Side-chain changes in a minibinder against a DUF1653 domain-containing protein

The surface covered by the starting binder on its target, the DUF1653 domain-containing protein of Moryella indoligenes, had two parts: a helical face mixing leucines with small and charged residues, and an extended segment with backbone available for pairing. The 63-residue binder laid its second helix on the former and its second strand along the latter. All structures and binding outcomes described here were predicted, not measured.

Target sequence: MEMRKEPQPGEFYRHFKNRLYQVLSVAYDAETEAAFVVYQALYGDYRVWIRPLDNFMSEVDREKYPEVTQHWRFERVWPGSGSMGAEPGSERAGETVASPDDASLQQEAPSAFLLAFLDAKTAEEQRELLLAQLGSVTQRDLDSVCTACGISERTGDIESQARSIIRALALKARYESDRHRGRR

Starting binder sequence: SKVLEKIEKIKPLMENRTSVFLQKGISWEDLILIYVYLKDNYRIRMFKKRNGQYVLLIKKKKQ

Here is the predicted structure of the unmutated complex.
Amino acid sequence: MEMRKEPQPGEFYRHFKNRLYQVLSVAYDAETEAAFVVYQALYGDYRVWIRPLDNFMSEVDREKYPEVTQHWRFERVWPGSGSMGAEPGSERAGETVASPDDASLQQEAPSAFLLAFLDAKTAEEQRELLLAQLGSVTQRDLDSVCTACGISERTGDIESQARSIIRALALKARYESDRHRGRR
Amino acid sequence: SKVLEKIEKIKPLMENRTSVFLQKGISWEDLILIYVYLKDNYRIRMFKKRNGQYVLLIKKKKQ
Repeated sequence: MEMRKEPQPGEFYRHFKNRLYQVLSVAYDAETEAAFVVYQALYGDYRVWIRPLDNFMSEVDREKYPEVTQHWRFERVWPGSGSMGAEPGSERAGETVASPDDASLQQEAPSAFLLAFLDAKTAEEQRELLLAQLGSVTQRDLDSVCTACGISERTGDIESQARSIIRALALKARYESDRHRGRR
Repeated sequence: SKVLEKIEKIKPLMENRTSVFLQKGISWEDLILIYVYLKDNYRIRMFKKRNGQYVLLIKKKKQ
């Protein structure tokens, strides 16, 4: 069975060339009623694109791209997200590191993403870091970000939580930018 | 908050020491908040005990 669910607003997708996008909406041509996916690049200039729904949902052309292992042209970053009857799959960072200096202690650090995020000086830098690493962040990473940023909302769903954080950072970055312009 | 009270207690301790070891009452959330508040002025190393609790080592930065 290769039936696909249609994209929904807010869902994050990976293109087979390894670029990340977010669906903003599904729009319809007013005259033909043809469906288009409206989606935004999560890199570069963050351009908003449109694409016919059937093309967005189509398979990778294997003859043109024989080296690509991804089946669909766009695949969800978190395919289980949004089925809220079950606990979201927690990503494990399970590993053991023994410290030879103290048998009861193992050196552990927050993820490289989380450290970079916490060390960033502006909300725009924080937003860029998160978007660049979106495919690899864990629920624990996002919970830690919420703690650090004073975001009390916890959605229990990694995709929804990422959406909430990105929105909050965008607002904060806008206010930070306006304050700099207002001073000069 | 209880974390901010803990943080304010660390600063006087560092006046006479090169490092402080925090072993008790530290959740992951506490660790993140302590890091955020202290990282500009101190070096912070993090360890996990076998029982899952966290330990922080807070050191003065070199002048």

Each candidate was made from, and compared with, the current lead, meaning the best design up to that point. All changes were to the binder.

1. With Y35E, the predicted association with the target seemed to deteriorate. Binder Y35, in the second helix, had rested against target L115 and L118 and hydrogen-bonded to D119, whereas the candidate could not be placed reliably. Glutamate presumably gave up the ring's cover of the leucines while bringing a negative charge near the aspartate. The change was dropped.

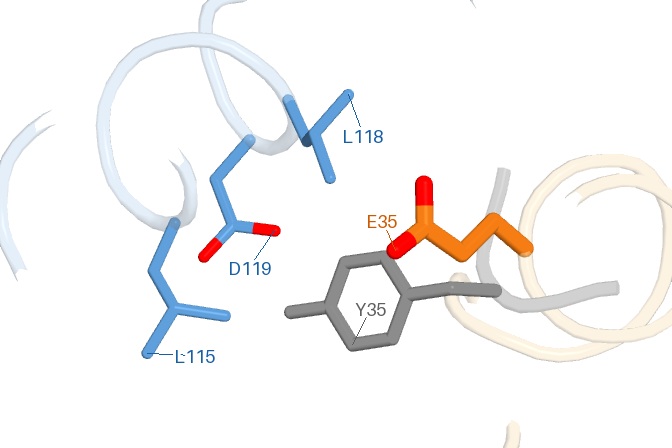
Y35E beside target L115, L118 and D119, with the old side chain in gray, the new one in orange and target residues in blue. Dashes in these pictures mark polar contacts in a single prediction; only those that persist from model to model count as bonds in the text.

2. For F47A, computed binding was about steady. Binder F47, in the second strand, had lain against target L105 and Q107, and alanine kept no consistent contact. The binder shifted, so that its W28 gained target A109 and L114 while its V36 lost target A148. The new packing may have offset the missing ring. The starting design remained the current lead.

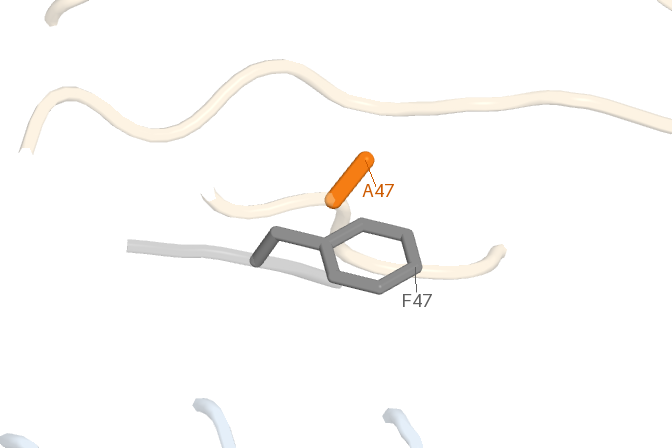
F47A, with no target residue near enough to be shown.

3. Per the model, M46Y probably impaired recognition of the target. Binder M46, in the second strand, had paired its backbone with that of target E108 and leaned on P110. No dependable binding mode emerged with tyrosine, suggesting that a rigid ring fitted poorly where flexible methionine had lain. Methionine was retained.

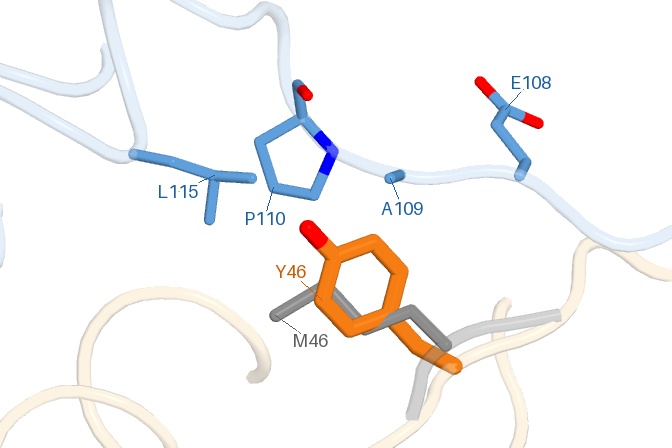
M46Y beside target E108, A109, P110 and L115.

4. Introduced into the current lead, Y35H/Y54S/V55I produced a loss in predicted binding. Binder Y35 had engaged target L115, L118 and D119; in the third strand, binder Y54 had hydrogen-bonded to target R140 and binder V55 had touched target L105. The candidate's placement was uncertain. Histidine and serine may have been too short to replace the tyrosines, but no single change could be blamed, and none was kept.

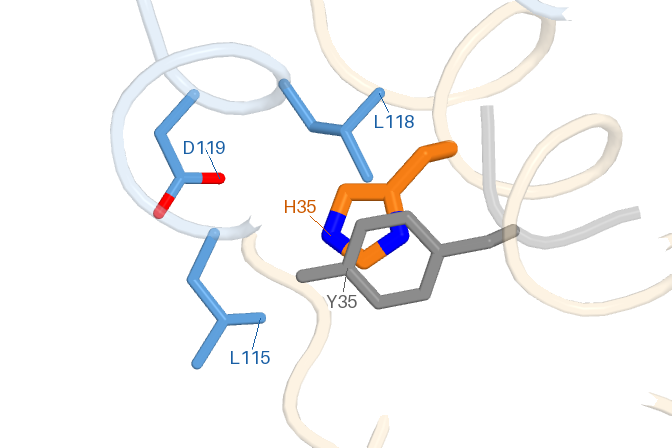
Y35H beside target L115, L118 and D119.

5. With I32L, the modelled association appeared to weaken. Binder I32, in the second helix, had sat against target S144, T147 and A148, and the leucine version found no well-defined position. Because the two side chains are equal in size and similarly hydrophobic, the fit against these small residues probably depended on the branching of isoleucine, which stayed in place.

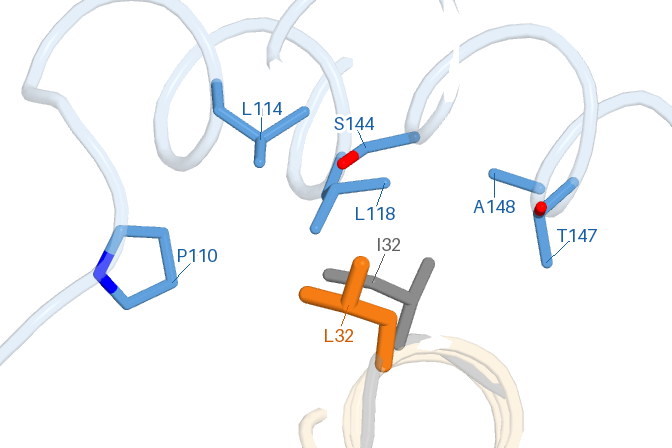
I32L among target P110, L114, L118, S144, T147 and A148.

6. For Y35V/F47Y/K48M, predicted binding was lower. In the current lead, binder Y35 had met target L115, L118 and D119, and binder F47 had met target L105 and Q107. Binder K48, also in the second strand, had paired with the backbone of target Q106 and lain against E108. The candidate gave no trustworthy complex and was discarded. Loss of the tyrosine at binder position 35 was a plausible cause, given candidate 1, although the changes were not separated.

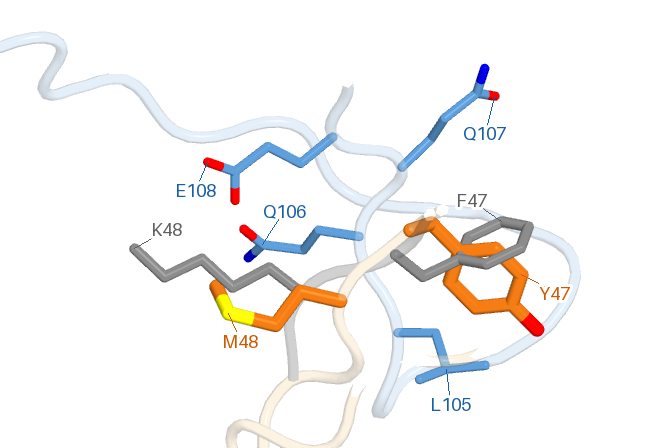
K48M and F47Y beside target L105, Q106, Q107 and E108.

7. According to the model, R17K probably enhanced recognition of the target. Neither arginine nor lysine at this binder loop position made a persistent target contact, and both carry a positive charge, so the contacts did not explain the gain. This candidate became the current lead.

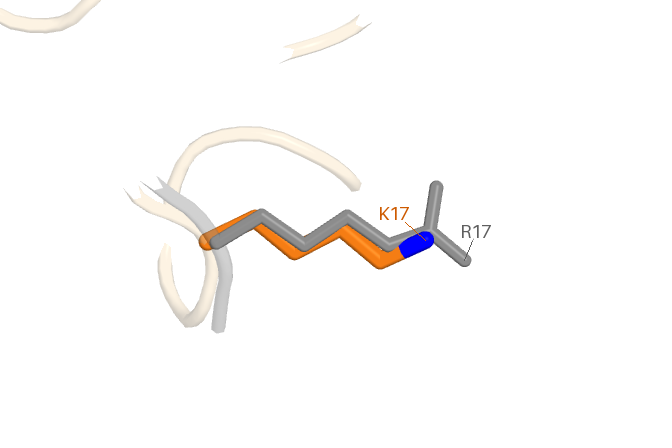
R17K, with no target residue within drawing range.

8. Made in the new lead, K24E produced a loss in computed binding. Binder K24 lay in a loop without a regular partner on the target, and after the charge reversal the binder could not be positioned with confidence. No lost contact accounted for this result, and lysine was kept.

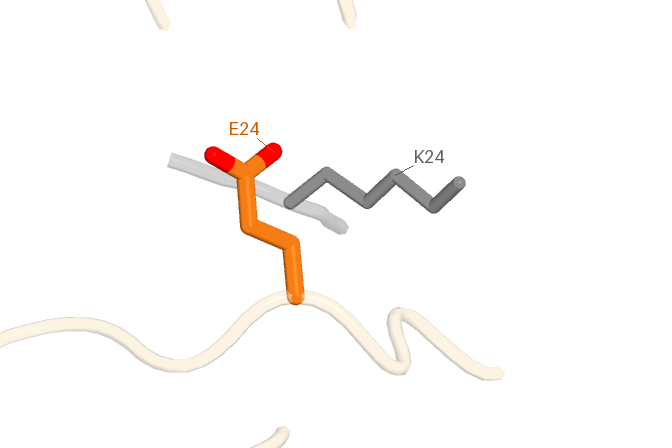
K24E, with no target residue close enough to appear.

9. With I32F/M46N/R50E, the predicted association seemed to deteriorate sharply. In the current lead, binder I32 had contacted target L118, S144 and A148, binder M46 had contacted target P110, and binder loop residue R50 had contacted target Q106. The candidate had no reliable arrangement and was set aside. Crowding by phenylalanine, loss of nonpolar contact with asparagine and the reversed loop charge could each have contributed.

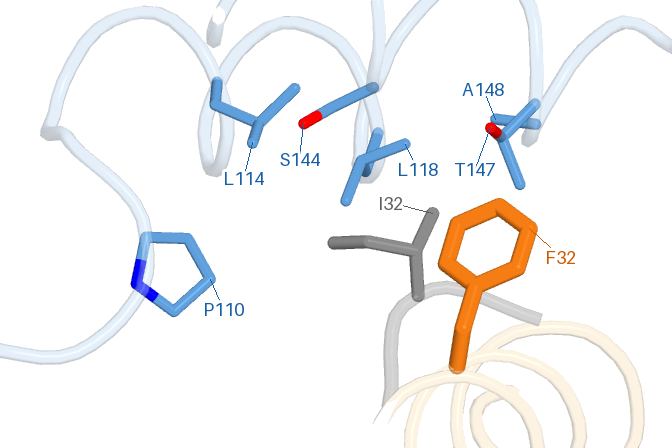
I32F among target P110, L114, L118, S144, T147 and A148.

10. For Q23G, modelled binding was far lower. Binder Q23, a loop residue, had made no lasting contact with the target, yet the glycine version could not be placed convincingly. Glycine may have loosened the loop, but the contacts themselves offered no explanation. The change was not carried forward.

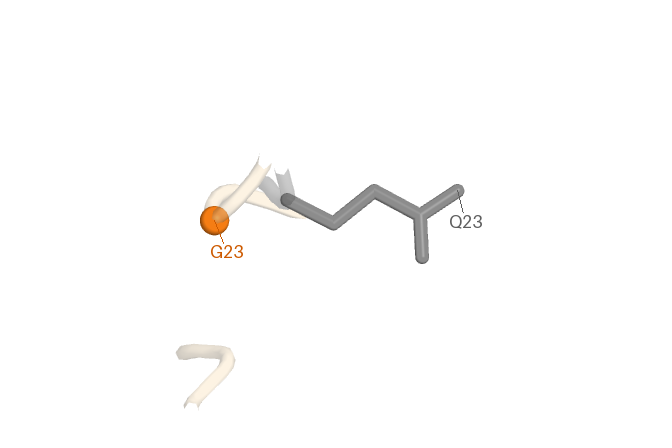
Q23G, with no target residue near enough to be drawn.

11. Per the model, K39E probably impaired recognition severely. Binder K39, in the second helix, had lain against target L118 and hydrogen-bonded to its backbone. Glutamate cannot donate that bond and would put a negative charge near target D119, which may explain why no settled complex was obtained. The current lead was unchanged.

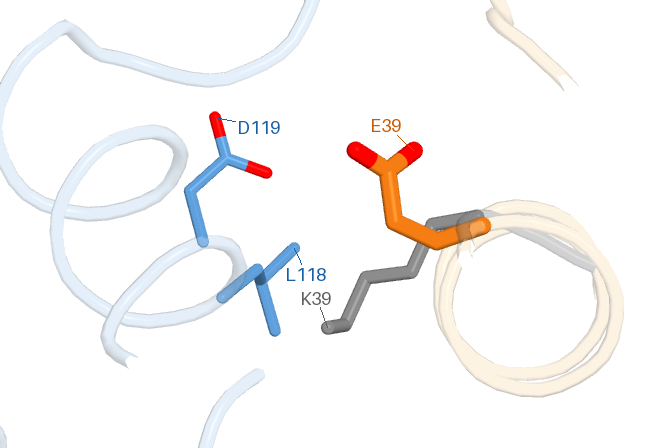
K39E beside target L118 and D119.

12. Introduced into the current lead, E29S produced a loss in expected binding. Binder E29, in the second helix, had rested on target T147, which serine only grazed. The binder moved: its K9 formed a salt bridge with target E31 and its L13 reached target A30 and E33, while its I32 lost target A148. The added contacts apparently did not make up for poorer packing on the helical face, and the change was dropped.

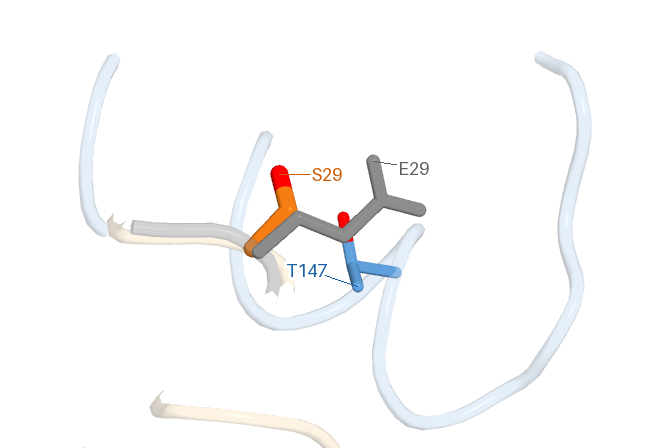
E29S beside target T147.

13. With M46Y, now in the lead carrying R17K, the computed association seemed to deteriorate greatly. Binder M46 had again been lying against target P110, and tyrosine again left the binding mode unresolved. The agreement with candidate 3 supported the inference that this site accommodated a bulky ring poorly. Methionine was kept.

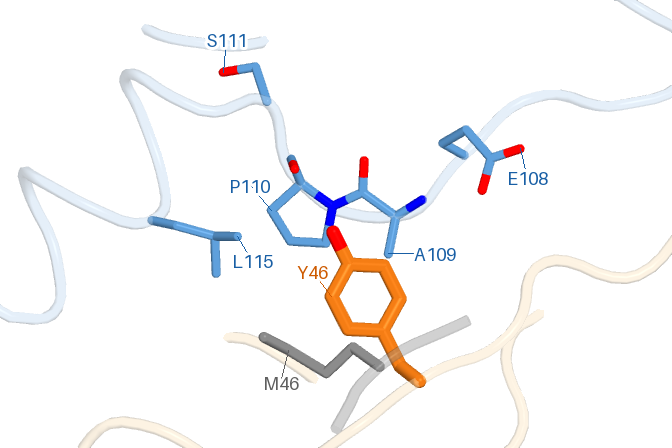
M46Y beside target E108, A109, P110, S111 and L115.

14. For N16K/F21L/L31Y, predicted binding was far higher. Binder F21, in the first strand, had lacked a stable contact, whereas L21 nestled against target A27, F36 and V38 and formed backbone hydrogen bonds with target Y28 and A30. In the second helix, binder Y31 rested on target P110, which leucine had only brushed. In the first helix, binder K16 lightly touched target E33, where asparagine had had no regular partner. The binder also shifted, bringing its L13 onto target A30 and E33 and its K17 onto target Y28, while its M46 left target P110. Engagement of this further target strand and its adjoining loop probably underlay the gain, although no change was tested alone. All three were carried forward in the new lead.

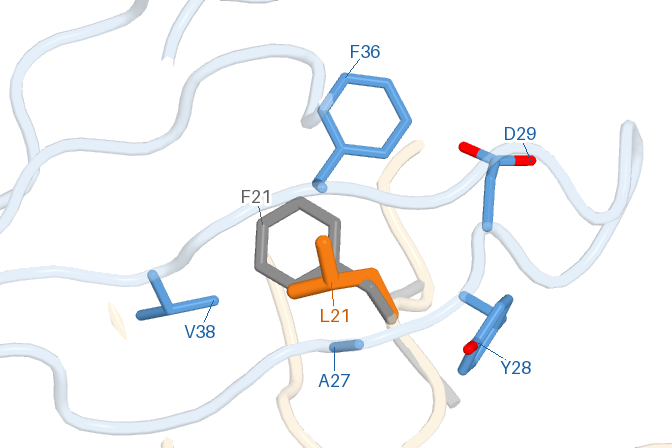
F21L among target A27, Y28, D29, F36 and V38.

15. According to the model, E29D probably enhanced recognition of the target. Binder E29 had only skimmed target T147 in the current lead, whereas D29 both sat against it and hydrogen-bonded to it. Taken with E29S, this suggested that shortening alone was insufficient and that the shorter carboxylate was well placed to accept a bond from the threonine. The change was kept.

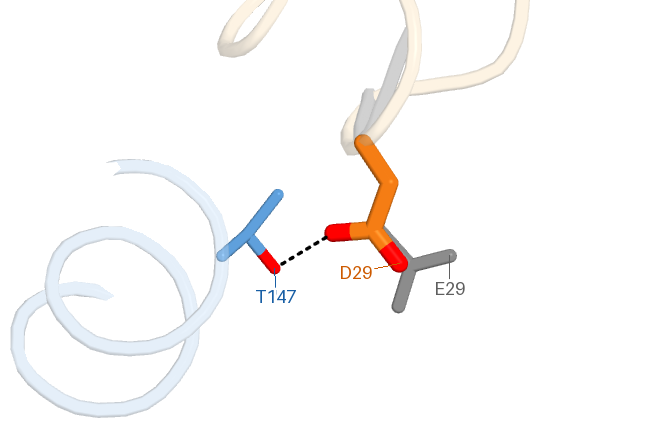
E29D beside target T147.

Candidate 15 was the best design overall. It carried N16K/R17K/F21L/E29D/L31Y, had a confidently modelled interface and was predicted to bind far better than the starting design.

Final binder sequence: SKVLEKIEKIKPLMEKKTSVLLQKGISWDDYILIYVYLKDNYRIRMFKKRNGQYVLLIKKKKQ

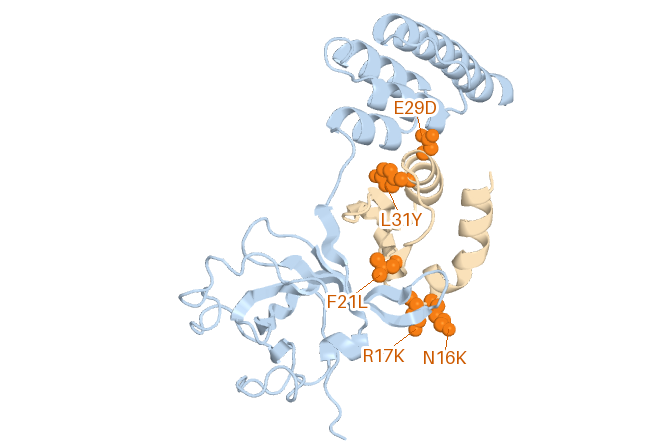
The final complex, with the target in pale blue, the binder in pale orange and side chains that differ from the start as orange spheres.

On the target's helical face, the predictions favored a closely fitted binder helix: isoleucine at position 32 against target L118, S144, T147 and A148, tyrosine at 35 spanning target L115, L118 and D119, lysine at 39 beside target L118 and D119, and aspartate at 29 bonded to target T147. Binder W28, which was never varied, and Y31 supplied aromatic packing on target P110.

The predictions also favored backbone pairing along two target segments. Binder M46 and K48 paired with target E108 and Q106, with methionine preferred at position 46, while the ring at 47 was dispensable in the starting design. Binder S19 and L21 paired with the target segment from Y28 to A30, and the leucine side chain covered target A27, F36 and V38, an arrangement that arose from combined changes.

The predictions disfavored glutamate at binder positions 35 and 39 near target D119, as well as leucine at binder position 32, tyrosine at 46 and serine at 29. They also disfavored glycine at 23 and glutamate at 24, so binder loop residues without an evident contact could not be assumed free to change.